# Tuning a nanobody against RecX

The target was RecX from Acidithiobacillus, a regulator of the recombinase RecA. Its site was largely helical and rich in arginine, with hydrophobic patches among the charges.

Target sequence: MTTERSDPTALALRLLARREYGRRELGDKLLRAGCDAGDVALALDALAAAGYQDDARYVEMLTRTRVRQGHGPLRLRQDLQRAGIEVGADPEIDWLQQAQAVCRKRFGNTPPADARDYARRARFLAGRGFTGETIRQVLGAGRERDFAAD

Starting nanobody, numbered sequentially: EVQLLESGGGEVQPGGSLRLSCAASGFTLSSYRMSWYRQAPGKQREWVSVIFQKGLTLYAESVKGRFTISRDNAKNTLYLQMSSLRAEDTAVYYCVRKGGGGLDPDDDGDDYWGQGTLVTVKP

Predicted complex (target, then binder):
């Protein structure tokens, strides 16, 4: 009897040669490639034990990339959930400082001119994945109401 | 600052050998997957080889048995030993530090590329 099933270890190493993967994402790719689910589980365990796949290393690399791209913690959380990372990272990121830098790059050093400008900037920062609390700190808590009085 | 500086390219006869070097700075070489890529004139770039953080090596079928990737962690330097060179190996060879991203369709990952070194195998 001839077996034509894909070798999940060989496929996984080819994928890992190109970039880091979280365990869940790598497993899903192997399943979609037609590998047997039991063989995939054994391969992932072996690759993680040997250090070729490592969720912690993946989290570190992804965090650095998303920060460099100007994203906030909600975007990073979403990415990690999609990759199936079960252990939450506690990155030492000053998300307020990050949001301030992103805001300065896009809008300059001038404060929002009015409530409409405040809302525009808030939507931009929310789209990058910053929290409402951080956005309010960047743009000035309560200043939305101040501009409305103008 | 991340820097990758390739050297060792040149002209060689078919069947000859060259050793490419890639001096890395701004990061610890063994903390990343390190790769060689090449691009022949008018062609898309092609993966050649990788060395993983733990030392496992993989090769493209076109170079397997002829090329050897290695590193010297004390010198923070990546190498590609090329032997039995053929005309089709003529290309610019790039040292690449492989990134970890790529969950987003618009994200090519965080790869860092050297400027390349030209290898010419005479016809």

All structures and outcomes here were predicted computationally, and none was tested in the laboratory. Each round modified the best design so far, called the template.

Initially, binder Arg33 in CDR1 hydrogen-bonded to the target backbone from Leu16 to Arg19. CDR2 covered target Leu13, Ala17 and Tyr52, while CDR3 aspartates paired with target arginines.

## 1. V50F/G102W

V50F/G102W underperformed the starting design in silico. Binder Phe50 rested against target Ala17, as valine had, and Trp102, like glycine, only grazed target Arg19. The added bulk found no new partners, and the template was kept.

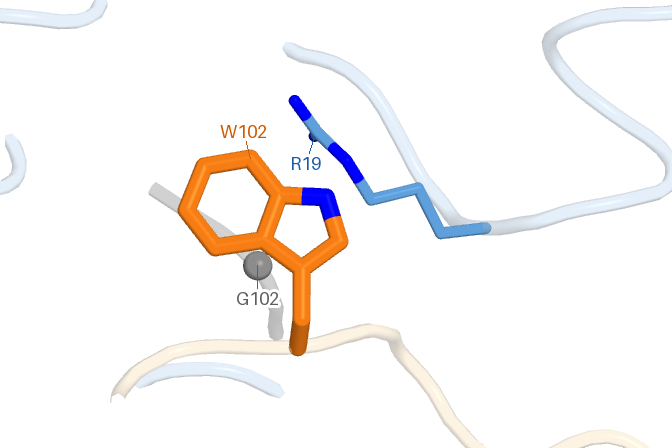
G102W beside target Arg19, with the old residue gray, the new one orange and the target blue. In every panel, a dashed line is a polar contact in that particular model; some don't hold up in repeat predictions, and the text doesn't count them.

## 2. F52L/L103N/D104E

With F52L/L103N/D104E, computed binding went down sharply. In the template, binder Phe52 lay against target Leu13, Leu16, Ala17 and Tyr52, Leu103 touched target Tyr58, and Asp104 formed a salt bridge with target Arg75. The variant could not be placed reliably, so the cause remained uncertain.

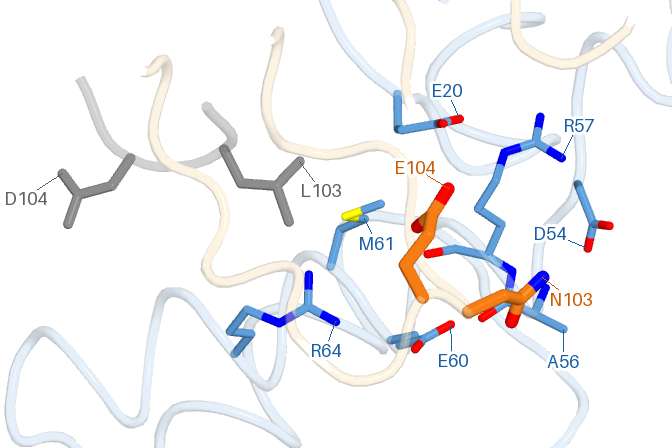
L103N/D104E overlaid on the template's pose, with target Glu20, Arg57 and Met61.

## 3. R33D/F52L/D110Q

R33D/F52L/D110Q greatly underperformed in silico and yielded no dependable pose. Aspartate could not donate the hydrogen bonds that binder Arg33 had made, and neutral Gln110 could not reproduce a salt bridge to target Arg68. Either loss, or removal of the binder's Phe52 ring, might have been responsible.

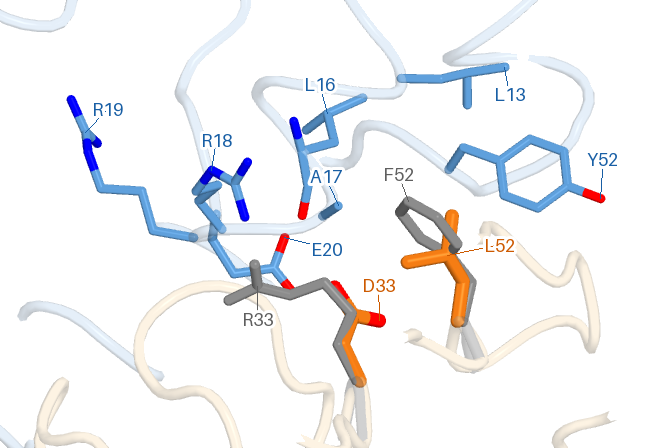
R33D/F52L overlaid on the template's pose, with target Leu13, Leu16 through Glu20, and Tyr52.

## 4. L103Y/P105D

Computed binding went up with L103Y/P105D, which became the template. Binder Leu103 had touched target Glu25, Tyr58, Asp79 and Ala83. Tyrosine settled against target Arg19, Tyr58, Met61, Leu62 and Thr65 and hydrogen-bonded to the Glu20 backbone. That mix of packing and polarity plausibly helped, although binder Asp105, without a steady contact, may have altered the loop's flexibility.

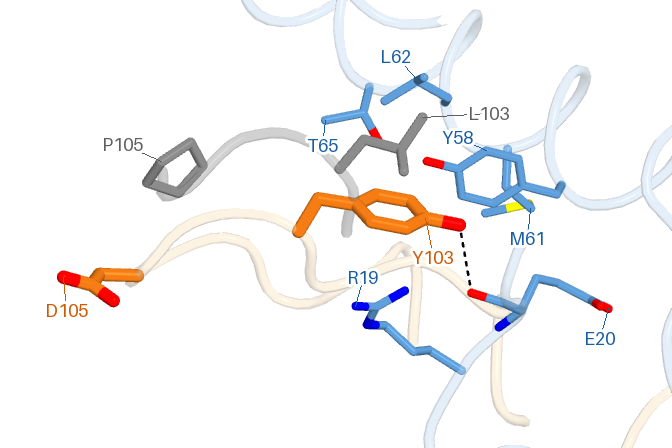
L103Y/P105D with target Glu20, Tyr58 and Met61, the old binder overlaid on the new pose.

## 5. G100L/G101D/D107N

G100L/G101D/D107N sent computed binding down steeply. Binder Leu100 packed against target Tyr58 and Leu62 but lacked glycine's backbone hydrogen bond to target Glu20. Binder Asp101 made little contact, and Asn107 lost the salt bridge to target Arg68. The pose shifted, separating binder Phe52 from target Leu13 and Tyr52.

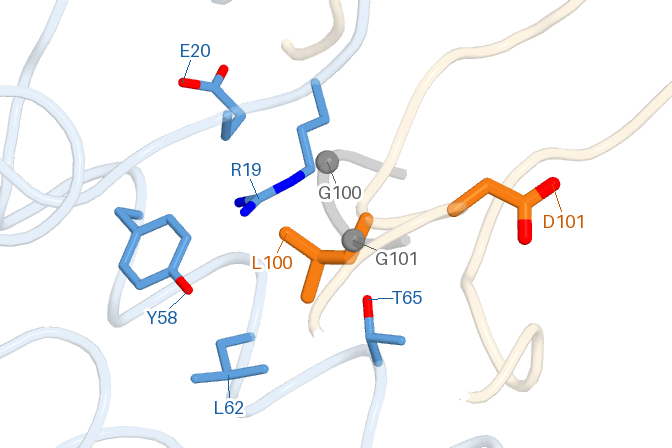
G100L/G101D with target Glu20, Tyr58 and Leu62, the old binder overlaid on the new pose.

## 6. F52S/Y103W/D104L

F52S/Y103W/D104L underperformed by a wide margin in silico. It removed the binder's Phe52 ring, enlarged residue 103, and eliminated the Asp104 carboxylate that had engaged target Arg66 and Gln69. No trustworthy pose emerged to show which mattered.

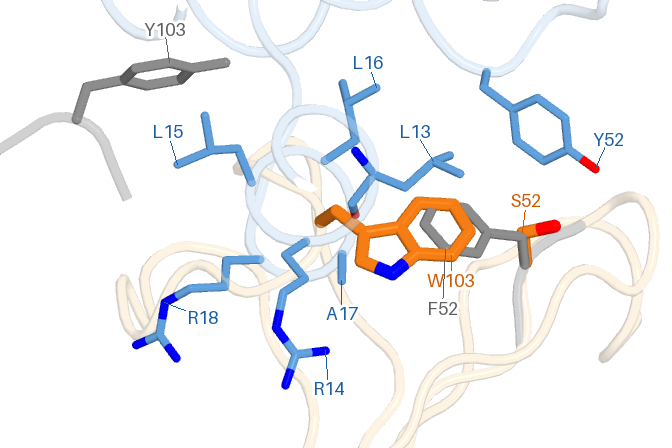
F52S/Y103W overlaid on the template's pose, with target Leu13 through Arg18 and Tyr52.

## 7. G99Y/D110E

Computed binding went far down with G99Y/D110E. Binder Tyr99 gained packing against target Met61 and Arg64, but Glu110 lost aspartate's salt bridges to target Arg64 and Arg68 despite keeping its charge. The pose moved, and binder Gly100 lost its bond to target Glu20, suggesting that the larger side chains had displaced the loop.

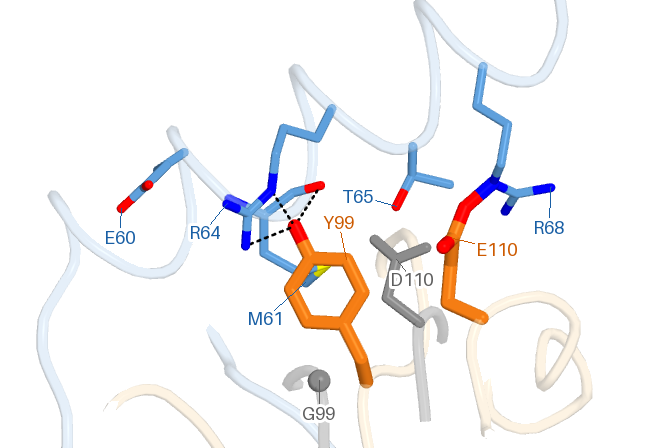
G99Y/D110E with target Met61, Arg64 and Arg68.

## 8. R33W/Y59Q/G100K

In silico, R33W/Y59Q/G100K heavily underperformed the template. Binder Trp33 offered only packing where arginine had bonded to the target backbone and paired with target Glu20. Binder residues 59 and 100 also lost their backbone hydrogen bonds to target Arg14 and Glu20, respectively. New packing apparently could not replace these polar links.

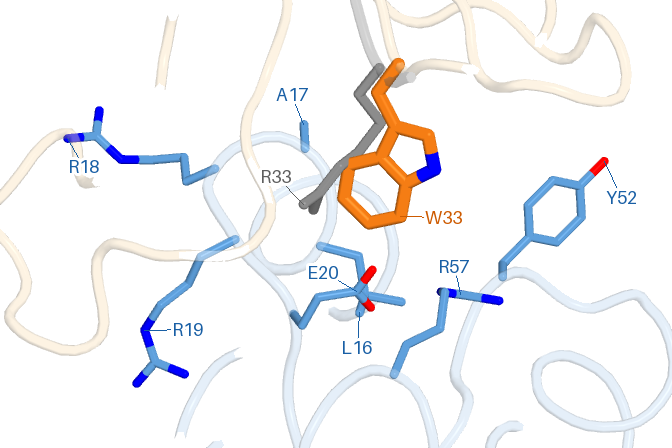
R33W with target Leu16, Arg19 and Glu20.

## 9. Y103N/D107Q

Y103N/D107Q outperformed the template in silico and replaced it. The substituted residues' contacts did not explain this: binder Asn103 only brushed the target, and Gln107 gave up a salt bridge to target Arg68. Rearrangement may have contributed, since binder Asp104 switched to pairing with target Arg19 and Lys29, albeit near the like-charged Glu25.

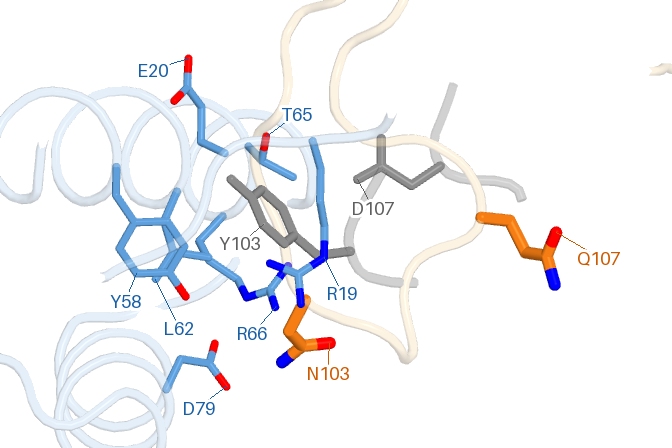
Y103N/D107Q with target Arg19, Tyr58, Arg66 and Asp79.

## 10. L58I/N103L

After L58I/N103L, computed binding went down. Binder Ile58 added contact with target Arg14, and Leu103 engaged target Arg19 and Asp79. However, binder Tyr59 lost its bond to target Arg14, and binder Asp106 released target Arg66 and Gln69. These indirect losses may have outweighed the local gains.

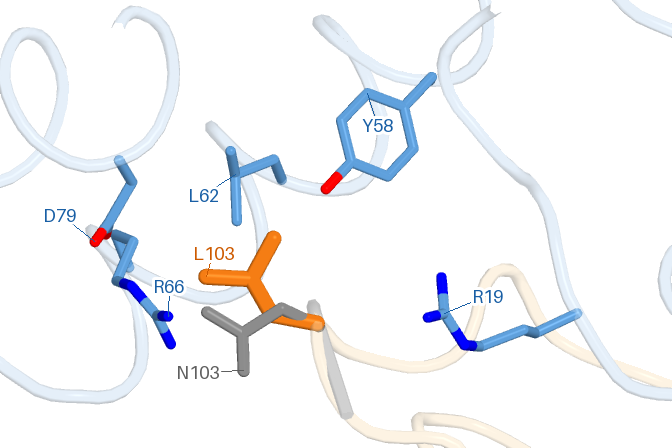
N103L with target Arg19, Arg66 and Asp79.

## 11. Q53P/G109Y

Q53P/G109Y moved computed binding up, and both substitutions were carried forward. Binder Gly109 had scarcely reached target Thr65, whereas tyrosine lay against both Thr65 and Gln69. Binder Pro53 surrendered only marginal contacts. The added packing was a plausible cause, though neither substitution was tested alone.

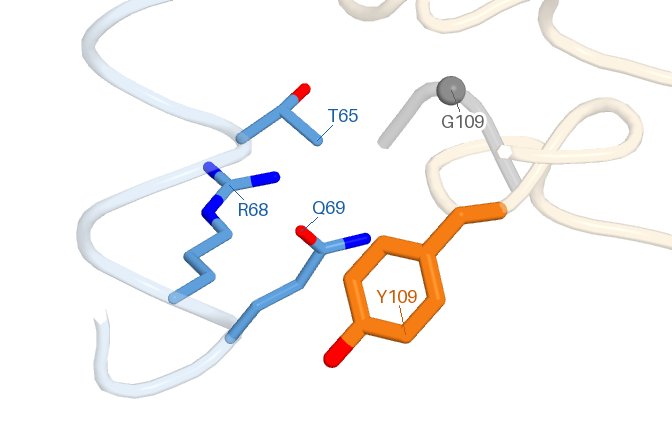
G109Y with target Thr65, Arg68 and Gln69.

## 12. D106Y/Y109D

D106Y/Y109D underperformed severely in silico. Binder Tyr106 packed against the target and hydrogen-bonded to its Gln69 and His71, but forfeited the salt bridge to its Arg66. Binder Asp109 kept none of tyrosine's packing. This stretch seemed to prefer the acid at 106 and the ring at 109.

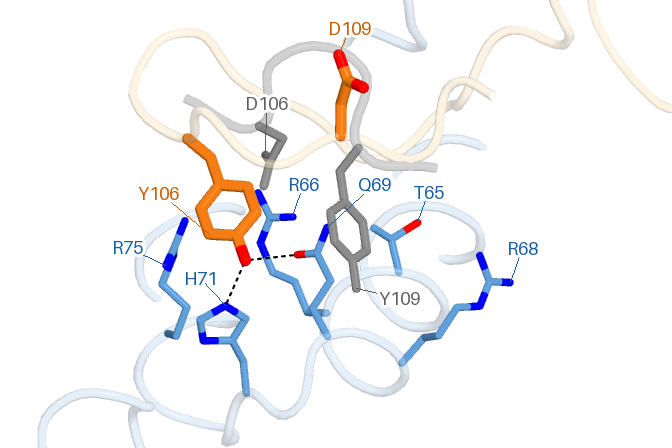
D106Y/Y109D with target Thr65, Arg66, Gln69 and His71.

## 13. L58I/G99A/G102N

Computed binding went down greatly with L58I/G99A/G102N, and the complex could not be modelled with confidence. Binder Leu58 had touched target Leu13 and Arg14, and the Gly102 backbone had bonded to target Arg19. Replacing the glycines perhaps restricted CDR3, but Ile58 could also have contributed.

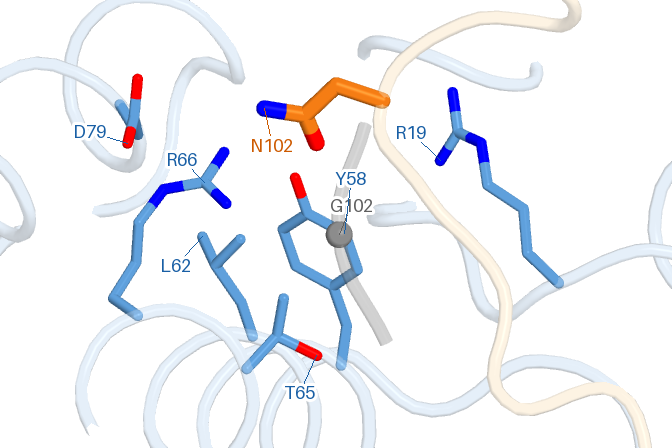
G102N overlaid on the template's pose, with target Arg19, Tyr58 and Leu62.

## 14. L56A/N103Y/Q107G

L56A/N103Y/Q107G outperformed the template in silico and was adopted. In a shifted pose, binder Tyr103 packed against target Arg24, Glu25 and Arg82, hydrogen-bonding to target Asp28 and, through its backbone, to target Tyr58. Binder Ala56 retained target Tyr52 but left Leu13, while binder Gly107 made no lasting contact. Tyrosine's different surroundings might explain why both its removal in round 9 and its return accompanied gains.

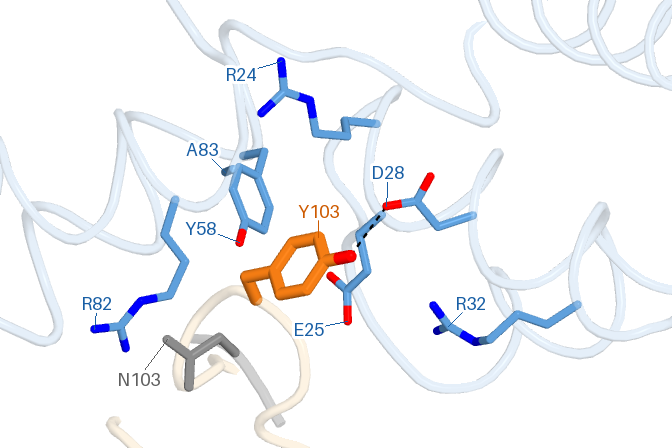
N103Y with target Arg24, Glu25, Asp28 and Arg82.

## 15. F52M/K98E

F52M/K98E drove computed binding far down, leaving no reliable pose. Binder Phe52 had rested on target Tyr52, and Lys98 had only skimmed target Arg18. An acid near that arginine might have seemed attractive, but the charge reversal, the lost ring or both were poorly tolerated.

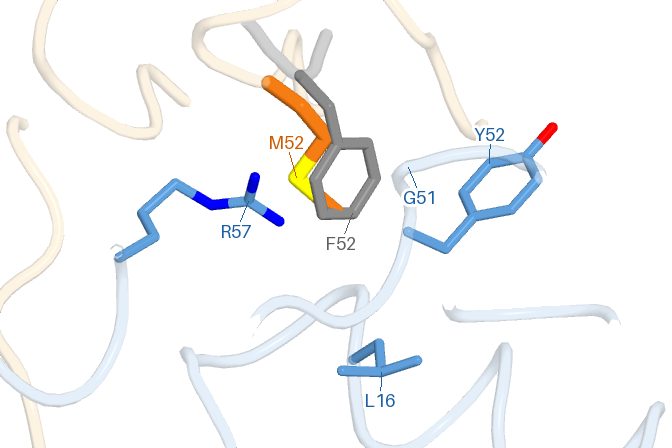
F52M with target Leu16, Gly51, Tyr52 and Arg57.

## The final design and its lessons

The round 14 design was best overall and far outperformed the start in silico, with a confidently predicted interface. It carried Q53P/L56A/L103Y/P105D/D107G/G109Y.

Final sequence: EVQLLESGGGEVQPGGSLRLSCAASGFTLSSYRMSWYRQAPGKQREWVSVIFPKGATLYAESVKGRFTISRDNAKNTLYLQMSSLRAEDTAVYYCVRKGGGGYDDDGDYDDYWGQGTLVTVKP

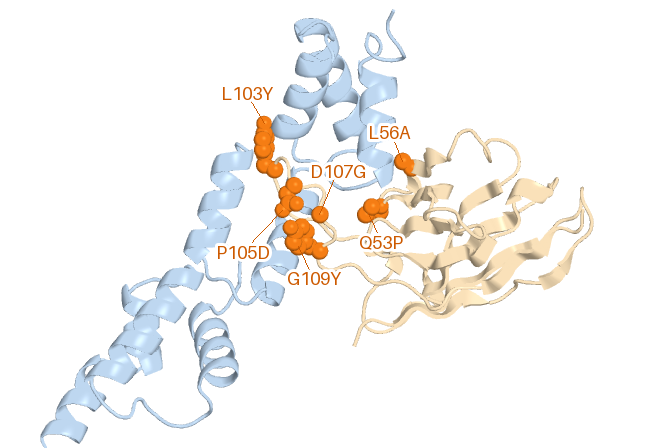
The final complex, with the target pale blue, the binder pale orange and side chains that differ from the start as orange spheres.

Because substitutions always came in groups, single-position preferences remained inferences. The predictions favored arginine at binder position 33, donating hydrogen bonds to the target backbone around Leu16 to Arg19. They also favored an aromatic ring at 52 and leucine at 58, covering the hydrophobic patch around target Leu13 and Tyr52.

In CDR3, they favored aspartates at 106 and 110, which finally paired with target Arg19 and with target Arg64 and Arg68, respectively. Tyrosine at 109 supplied packing against target Thr65. Position 103 depended on context, with tyrosine providing both packing and hydrogen bonds in the final pose.

The changes to avoid, according to these predictions, were replacing binder Arg33 or Phe52, disturbing the aspartates at 104, 106 and 110, and adding side chains to the glycines from 99 to 102. Every variant that did so underperformed in silico, even when it gained contacts.